# Fitting a helical minibinder to a HIT domain-containing protein

A site built largely from the outside of a helix poses a difficult chemical problem. Its nonpolar side chains lie among hydroxyl groups and backbone atoms that are well served by water, so a binder must cover the former without stranding the latter. The target here was a HIT domain-containing protein from Pseudomonadota, and its partner was a 63-residue minibinder.

Target sequence: MHKPFELDRQLLADTLPVGDLPMCRVLLMNDSRYPWLVLVPRRSGLVELDALDRHDRIAVMDDVHCATGALRRACSIDKINLGALGNVVRQLHLHVIGRTHADRAWPAPVWGNGSAIAYPQDAASTRVSTLAGYLAVTRDFRVTEGD

Starting binder sequence: MTEEEKKILKQVKKATKSKKGVRKMKDYLKEKLEETDDPELSDFMVEKYYFLVKVLKKKEAAE

Predicted starting complex, target first:
């Protein structure tokens, strides 16, 4: 059965929509403690990165590059963390996380260090608009419907 | 709001009157962003750029 791309329900619940880069749906993790983007390659049934051919893997990494740039322009960042875990949500998604030496988890990974602190609604809208703007100015970017 | 931000906002409002105006203003903001070192002004301009992206999409859908 040929299904269109559909975002995992848990990812949808945990994030705020930003838009689409050429390969990936871009989401903002709803955790104001870290500037944290989640990139989901728009391929139905995709669980692991090695299931993509070379061309699509390059497209994913080009999107990661663009996401990194948007974070650095929007936020003060000491280090980028990049990861793909997937132990809870099977759909392949890549975390692109801006870190600072002062952030709560430093130097540990952000997982397992306290609970997420949701963005207040106005702050969420502002952060999304700023990140979408930096993404849009550097690559082909599609706005999220309903934003 | 700074004087430069006020000027840009006026230009953005005028630009929304036509597809051509929106495209020209988007191009202008993109160029100006490469010249700007001020983070506050940069964030202001990308937010207006993104607003114009949405306006253009809306105008194109209304054809």
């Amino acid at each position: 059965m040929h299904k269109p791309f559909e975002l995992d329900r848990q990812l949808l619940a945990d994030t705020l929509p930003v838009g689409d880069l050429p390969m990936c749906r871009v989401l903002l993790m709803n955790d104001s403690r870290y500037p944290w983007l989640v990139l989901v390659p728009r391929r139905s049934g995709l669980v692991e990165l090695d299931a993509l051919d070379r061309h699509d893997r390059i497209a994913v990494m080009d999107d990661v590059h663009c996401a990194t740039g948007a974070l650095r322009r929007a936020c003060s960042i000491d280090k980028i963390n990049l990861g793909a875990l997937g132990n809870v949500v099977r759909q392949l998604h890549l975390h692109v996380i801006g870190r600072t030496h002062a952030d709560r988890a430093w130097p540990a990974p952000v997982w397992g260090n306290g609970s997420a602190i949701a963005y207040p609604q106005d702050a969420a809208s502002t952060r999304v608009s700023t990140l979408a703007g930096y993404l849009a100015v550097t690559r082909d970017f599609r706005v999220t419907e309903g934003d | 709001m700074t004087e430069e931000e006020k000027k840009i906002l006026k230009q953005v409002k005028k630009a929304t009157k036509s597809k051509k105006g929106v495209r020209k203003m988007k191009d202008y903001l993109k160029e100006k962003l490469e010249e700007t070192d001020d983070p506050e002004l940069s964030d202001f301009m990308v937010e207006k750029y993104y607003f114009l992206v949405k306006v253009l999409k809306k105008k194109e859908a209304a054809e």

At the start, the binder's third helix lay along the target helix bearing Ser129, Thr130, Ala132, Gly133, Tyr134, Ala136 and Val137, and reached on to the target's Val143 and Glu145. Residue numbers above 63 always belong to the target, and all substitutions were made in the binder.

Every structure and every effect on binding described here came from computation, not experiment. In each trial, a script altered the best design so far, called the incumbent, and the variant was compared with it.

## Trial 1: Tyr49Val

Valine replaced the binder's Tyr49, which had rested against the target's Ala136 and Val137. The modelled interface deteriorated. Val49 reached only Ala136, and the binder shifted, gaining a salt bridge from Glu60 to the target's Arg142 but losing the Ser42–Tyr134 and Glu47–Thr130 hydrogen bonds and the backbone hydrogen bond between Asp43 and Tyr134. In this setting, the shift probably cost more than the new ion pair returned.

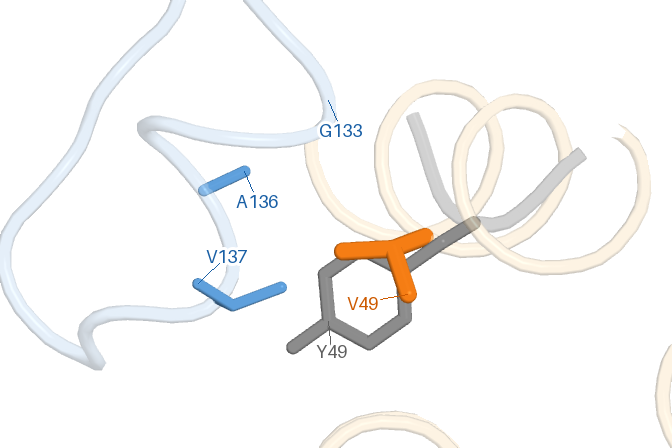
Tyr49Val, with the old side chain in gray, the new one in orange, and the target's Gly133, Ala136 and Val137 in blue. Throughout, dashed lines are the polar contacts of just the one model drawn; only those that persist from model to model count as bonds in the text.

## Trial 2: Asp43Ala, Glu47His, Tyr49Leu and Tyr50Ala

Four positions on the third helix changed together. Asp43 had hydrogen-bonded to the target's Tyr134 and Glu47 to Thr130, while Tyr49 had covered Ala136 and Val137, and Tyr50 had lain against Ser129, Ala132 and Val143. Predicted binding was greatly reduced, and the variant could not be placed reliably. Losing polar anchors and aromatic surface at once was a plausible cause, though no single substitution could be blamed.

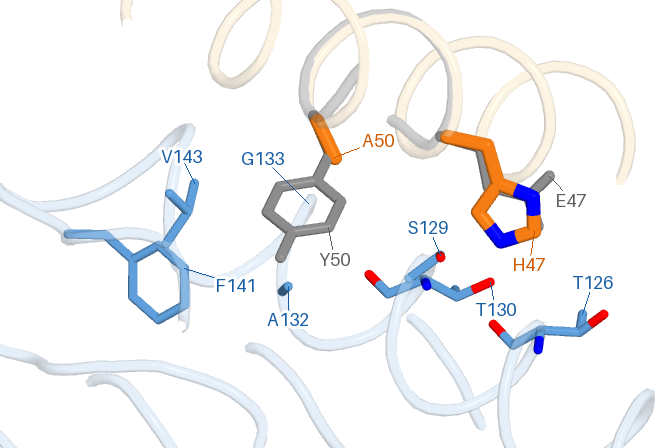
Tyr50Ala and Glu47His, laid onto the earlier design's pose, near the target's Ser129, Thr130, Ala132 and Val143.

## Trial 3: Val46Leu

The binder's Val46, in contact with the target's Thr130, Gly133 and Tyr134, was lengthened to leucine. The substitution was predicted to be severely damaging, and no dependable bound arrangement emerged. Because glycine has no side chain, it lets a neighbouring helix come close, and leucine opposite Gly133 may have held the two helices apart.

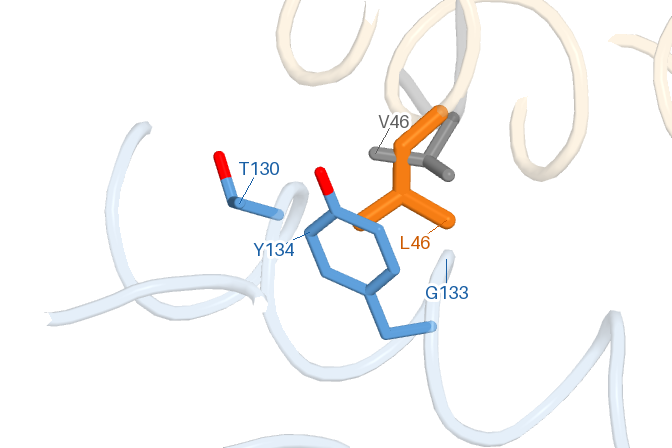
Val46Leu, superimposed on the earlier design's pose, with the target's Thr130, Gly133 and Tyr134.

## Trial 4: Tyr50Ser

Serine took the place of Tyr50, which had met the target's Ser129, Ala132 and Val143. The modelled interface deteriorated sharply, leaving the binder's position uncertain. Serine kept a hydroxyl group but was presumably too short to span the target's helix and loop as tyrosine had.

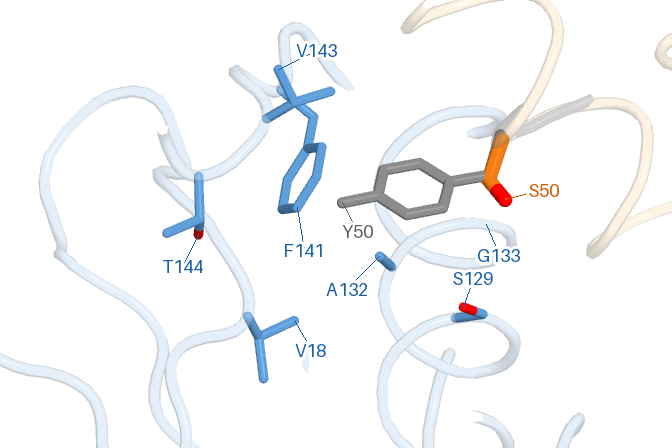
Tyr50Ser, laid onto the earlier design's pose, with target residues including Ser129, Ala132, Phe141 and Val143.

## Trial 5: Tyr50Phe

This substitution removed only the hydroxyl group from the tyrosine that lay against the target's Ser129, Ala132 and Val143. Predicted binding was greatly reduced, and there was no trustworthy model of the complex. The contacts did not explain this, since Tyr50 had shown no hydrogen bond to the target. An aromatic ring alone was apparently insufficient.

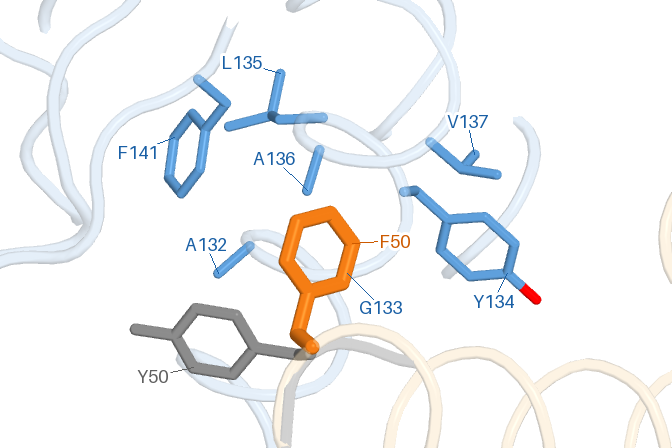
Tyr50Phe, overlaid on the earlier design's pose, beside the target's Ala132 to Val137 and Phe141.

## Trial 6: Tyr50Gln

Glutamine, with a polar amide on a flexible chain, replaced Tyr50 opposite the target's Ser129, Ala132 and Val143. It was predicted to be highly damaging, and the binder found no well-defined position. Taken with serine and phenylalanine, this suggested that the site favored tyrosine's particular combination of a rigid ring and a polar tip.

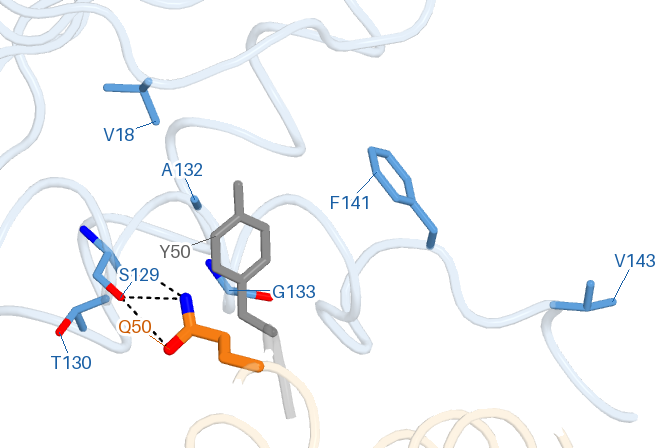
Tyr50Gln among target residues including Ser129, Ala132, Phe141 and Val143.

## Trial 7: Asp43Glu, Glu47Asp, Tyr49Glu and Tyr50Glu

The binder acids that had hydrogen-bonded to the target's Tyr134 and Thr130 exchanged lengths, and the tyrosines that had covered Ser129, Ala132, Ala136, Val137 and Val143 became glutamates. The modelled interface deteriorated severely, with no credible bound geometry. Carboxylates are costly to strip of water against a mostly nonpolar surface, although the loss of Tyr50 might have been enough by itself.

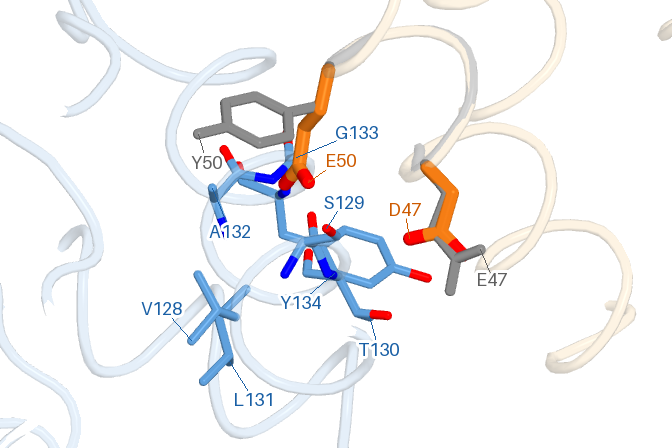
Tyr50Glu and Glu47Asp, laid onto the earlier design's pose, along the target's Val128 to Tyr134.

## Trial 8: Tyr49Met

Methionine replaced Tyr49 over the target's Ala136 and Val137. Predicted binding was reduced, and the placement of the binder was too doubtful for new contacts to be assigned. In the starting design, a flexible chain may have steadied the pose less well than the ring had.

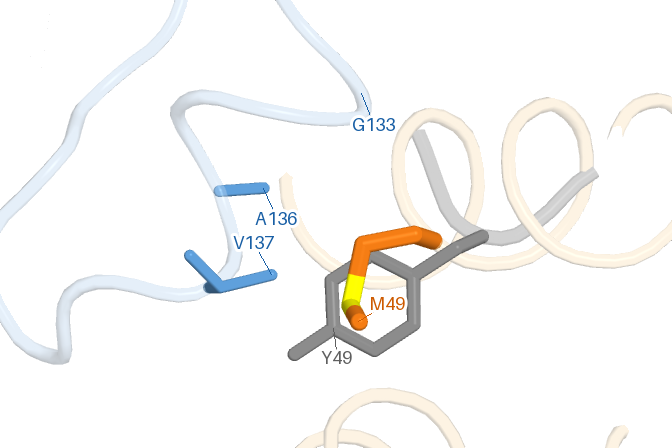
Tyr49Met next to the target's Gly133, Ala136 and Val137.

## Trial 9: Val46Tyr

Tyrosine was introduced where Val46 had touched the target's Thr130, Gly133 and Tyr134. The change was predicted to be very damaging and yielded no reliable complex. As with leucine, the likeliest reason was a lack of room between the helices.

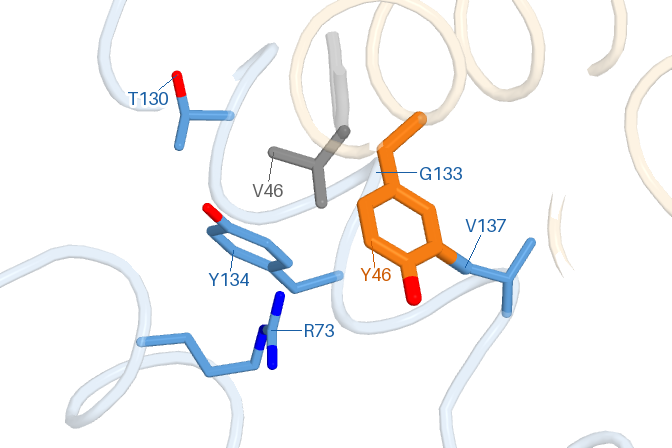
Val46Tyr with the target's Arg73, Thr130, Gly133, Tyr134 and Val137.

## Trial 10: Val53Trp

The binder's Val53, which had only grazed the target's Val143, became tryptophan. The modelled interface deteriorated. The indole lay against Arg142 and Val143, but the salt bridge between the binder's Lys57 and the target's Glu145 disappeared. The ring may have disturbed its neighbour one helical turn away, at a cost that the added packing did not cover.

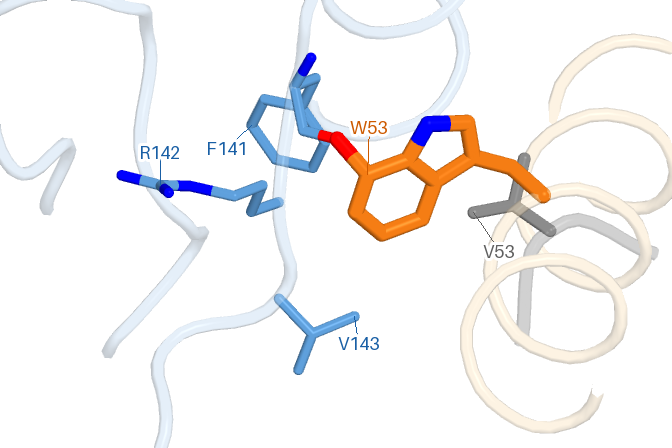
Val53Trp beside the target's Phe141, Arg142 and Val143.

## Trial 11: Val46Ala

Val46, facing the target's Thr130, Gly133 and Tyr134, was shortened to alanine. Predicted binding was greatly improved, and the variant became the incumbent.

Ala46 touched only Gly133 and Tyr134, and Tyr50 lost its contact with the target's Val143. The gains lay elsewhere: the binder's Leu33 formed a backbone hydrogen bond with the target's Arg73, while Ser42 added a hydrogen bond to Arg73 and a backbone hydrogen bond with Tyr134. A methyl group opposite glycine probably let the helices settle together, bringing other polar groups within reach.

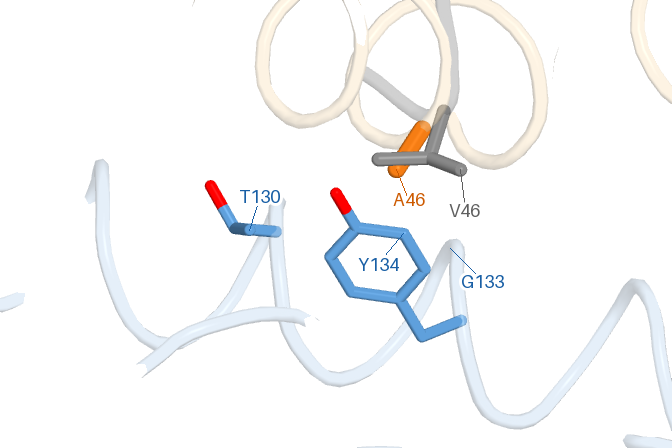
Val46Ala opposite the target's Thr130, Gly133 and Tyr134.

## Trial 12: Ser42Asn

Asparagine replaced Ser42, which in the new incumbent had hydrogen-bonded to the target's Arg73 and Tyr134. The substitution was predicted to be tolerated, with little change either way, and was not kept. Asn42 retained the backbone hydrogen bond with Tyr134 and leaned against that residue, but lacked serine's other hydrogen bonds. The new packing may have roughly offset their loss.

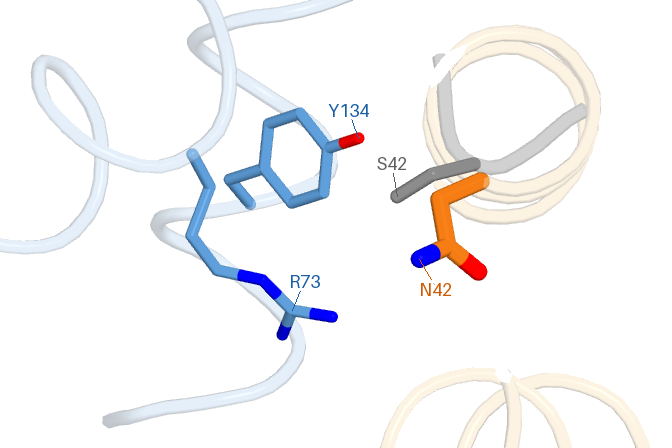
Ser42Asn with the target's Arg73 and Tyr134.

## Trial 13: Glu47Pro

Glu47, which had touched the target's Ser129 and Thr130 and hydrogen-bonded to the latter, became proline. Predicted binding was sharply reduced, and no convincing pose remained. Proline lacks both a polar side chain and the amide hydrogen needed within a helix, so it probably removed the bond to Thr130 and distorted the binder's main contact helix.

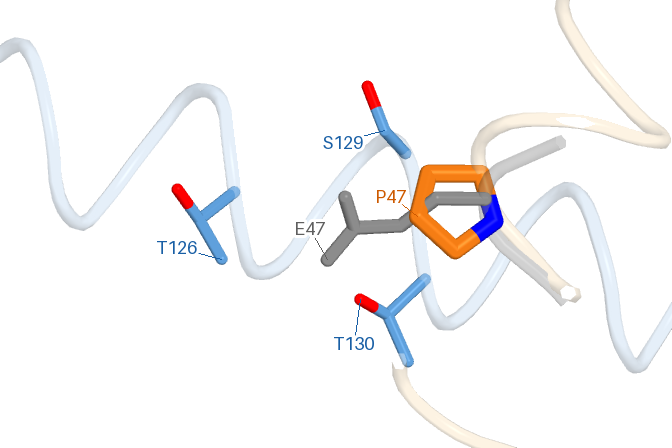
Glu47Pro near the target's Thr126, Ser129 and Thr130.

## Trial 14: Glu47Gln

The same glutamate, lying against the target's Ser129 and hydrogen-bonded to Thr130, was exchanged for its amide. The modelled interface improved, and Gln47 joined Ala46 in the incumbent. Glutamine made the same contacts, so these did not account for the gain. One possibility was that a neutral amide cost less to bury partly than a carboxylate, given that both target partners were uncharged.

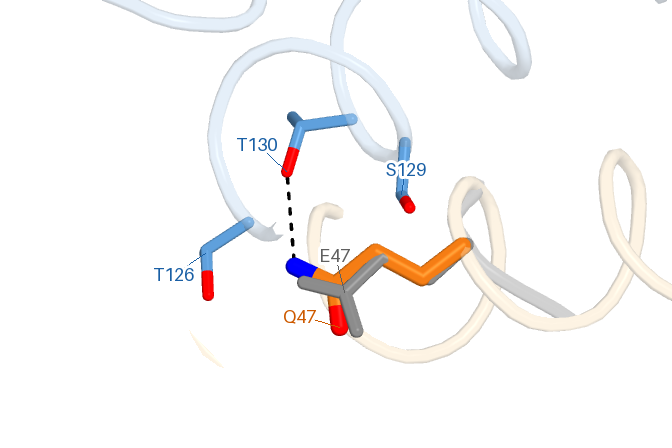
Glu47Gln near the target's Thr126, Ser129 and Thr130.

## Trial 15: Leu33Met

On the binder's second helix, methionine replaced Leu33, whose link to the target had been a backbone hydrogen bond with Arg73. Predicted binding was essentially unchanged, and the incumbent stood. Met33 preserved that bond and also reached Tyr134 and Val137. The added nonpolar contact was perhaps balanced by the cost of ordering a more flexible side chain.

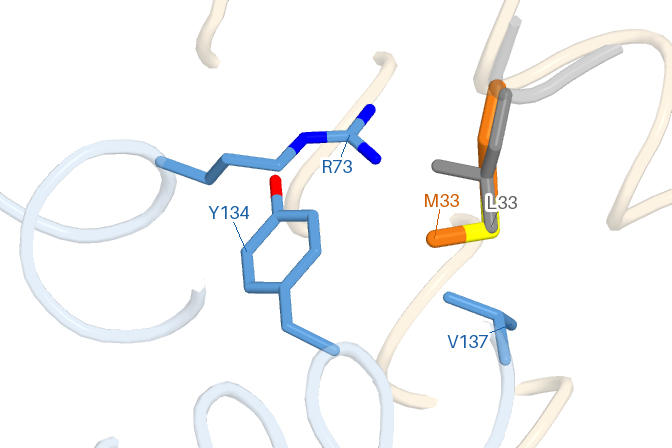
Leu33Met with the target's Arg73, Tyr134 and Val137.

## Trial 16: Leu33Met, Pro39Gln, Tyr49Val and Lys57Gln

Four substitutions were spread across the second and third helices. Leu33 had made its backbone hydrogen bond with the target's Arg73, Pro39 had lacked a lasting contact, Tyr49 had covered Ala136 and Val137, and Lys57 had touched Val143 and hydrogen-bonded to its backbone. The combination was predicted to be advantageous, and all four were carried forward.

Met33 lay against Tyr134 and Val137 without bonding to Arg73, whose backbone now formed a hydrogen bond with Gln39. Val49 met Gly133 and Val137, and Gln57 kept lysine's hold on Val143 while also touching Arg142. Elsewhere, the binder's Ala46 reached Thr130 and Glu60 formed a salt bridge with Arg142.

No one substitution could be credited. Leu33Met alone had been neutral and Tyr49Val had been damaging in the starting design, so the acceptance of valine probably depended on its surroundings, which now also included Ala46 and Gln47.

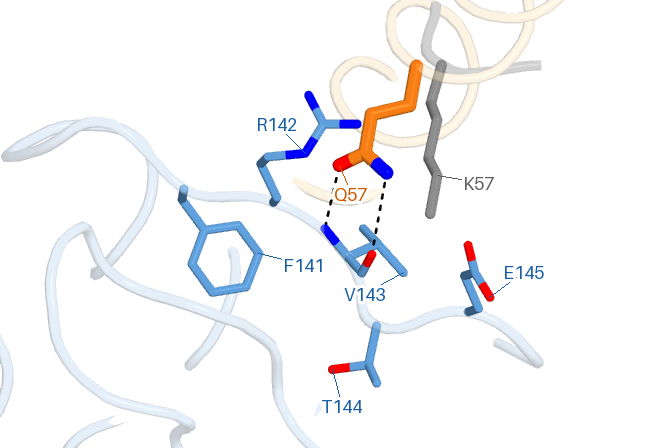
Lys57Gln alongside the target's Phe141 to Glu145.

## Trial 17: Lys26Arg, Gln39Glu, Ser42Ile and Val53Trp

Before these substitutions, the binder's Lys26 and Gln39 had hydrogen-bonded to the target backbone at Ala136 and Arg73, respectively. Ser42 had hydrogen-bonded to Tyr134, and Val53 had brushed Ala136, Phe141 and Val143. The modelled interface deteriorated greatly.

Neither Arg26 nor Glu39 held a stable contact, Ile42 merely rested on Tyr134, and Trp53 lay against Val143. The binder's Glu34 gained a salt bridge with Arg73, but the Lys30–Val137 and Asp43–Tyr134 backbone hydrogen bonds were lost, as was the contact of Ala46 with Thr130. The broad loss of hydrogen bonding was the likely cause, though the substitutions' shares could not be separated.

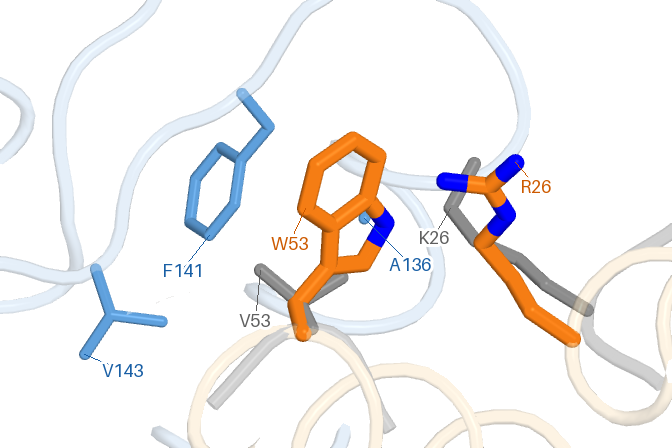
Val53Trp and Lys26Arg with the target's Ala136, Phe141 and Val143.

## Trial 18: Ala46Leu

Leucine replaced Ala46, which had sat against the target's Thr130, Gly133 and Tyr134. The substitution was predicted to be severely damaging, and the binder could no longer be positioned with confidence. The changes accepted since trial 3 had apparently made no extra room opposite Gly133.

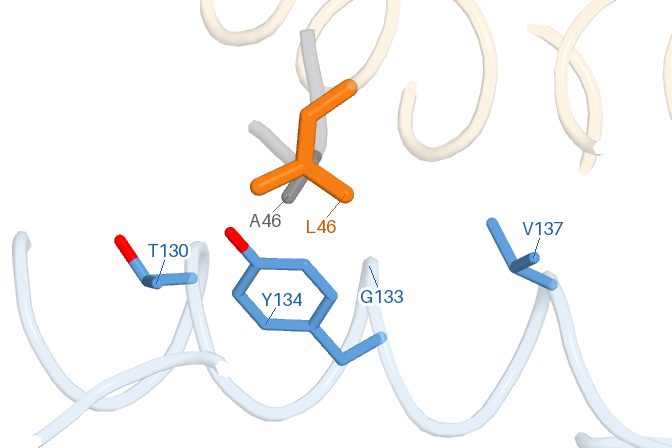
Ala46Leu facing the target's Thr130, Gly133, Tyr134 and Val137.

## Trial 19: Lys30Arg, Gln39Glu, Ser42Met and Val49Asn

In the incumbent, Lys30 had touched the target's Val137 and hydrogen-bonded to its backbone. Gln39 had bonded to the backbone of Arg73 and Ser42 to Tyr134, while Val49 had covered Gly133 and Val137. With all four replaced, predicted binding was reduced.

Arg30 still touched Val137 but lost the hydrogen bond, Glu39 found no steady partner, and Ala46 parted from Thr130. Met42 lay against Tyr134, keeping only the backbone hydrogen bond, and Asn49 traded valine's packing for a hydrogen bond to the backbone of Gly133. That new bond probably could not make up for the combined losses.

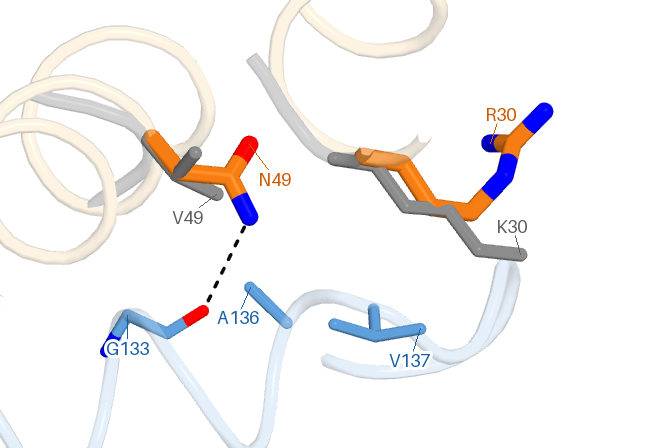
Val49Asn and Lys30Arg beside the target's Gly133, Ala136 and Val137.

## The final design

The best design was the incumbent from trial 16, carrying Leu33Met, Pro39Gln, Val46Ala, Glu47Gln, Tyr49Val and Lys57Gln. Its predicted binding was greatly improved over the start, and its interface was modelled with confidence.

Final binder sequence: MTEEEKKILKQVKKATKSKKGVRKMKDYLKEKMEETDDQELSDFMAQKVYFLVKVLQKKEAAE

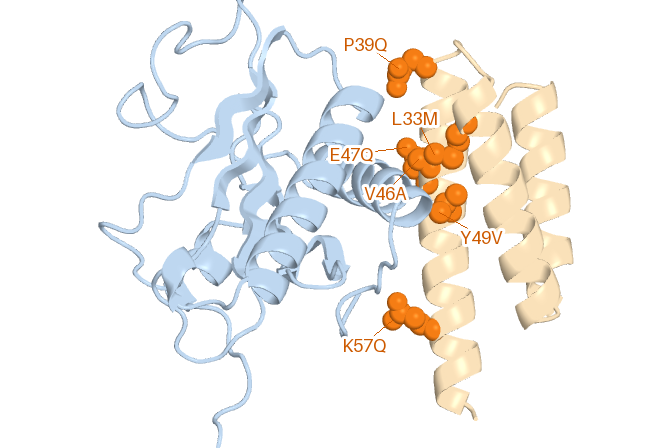
The whole final complex, with the target in pale blue, the binder in pale orange, and the side chains that differ from the start as orange spheres.

## What this target wants from a binder

The predictions favored a helix with a small side chain one turn from a large one. Alanine at binder position 46 suited the close approach to the target's Gly133, while tyrosine at 50 spanned Ser129, Ala132, Phe141 and Val143. Every replacement tried for that tyrosine, even phenylalanine, was predicted to be highly damaging.

Around this core, the models favored polar side chains with specific partners: the binder's Ser42 and Asp43 for the target's Tyr134, and neutral Gln47 for Thr130, with asparagine tolerated at 42. The binder's Lys26, Lys30, Gln39 and Gln57 hydrogen-bonded to the target backbone, and Glu60 paired with Arg142. Nonpolar Met33 and Val49 covered the target's Val137, although they were favored only as part of a combination.

The predictions argued against bulk at binder position 46, proline at 47 and tryptophan at 53. They also disfavored combinations that put carboxylates at 49 and 50, or that gave up hydrogen bonds to the target backbone from positions 26, 30 or 39. Added contact alone was a poor guide, and the favored changes were those that seemed to let the helices lie close with their surrounding hydrogen bonds satisfied.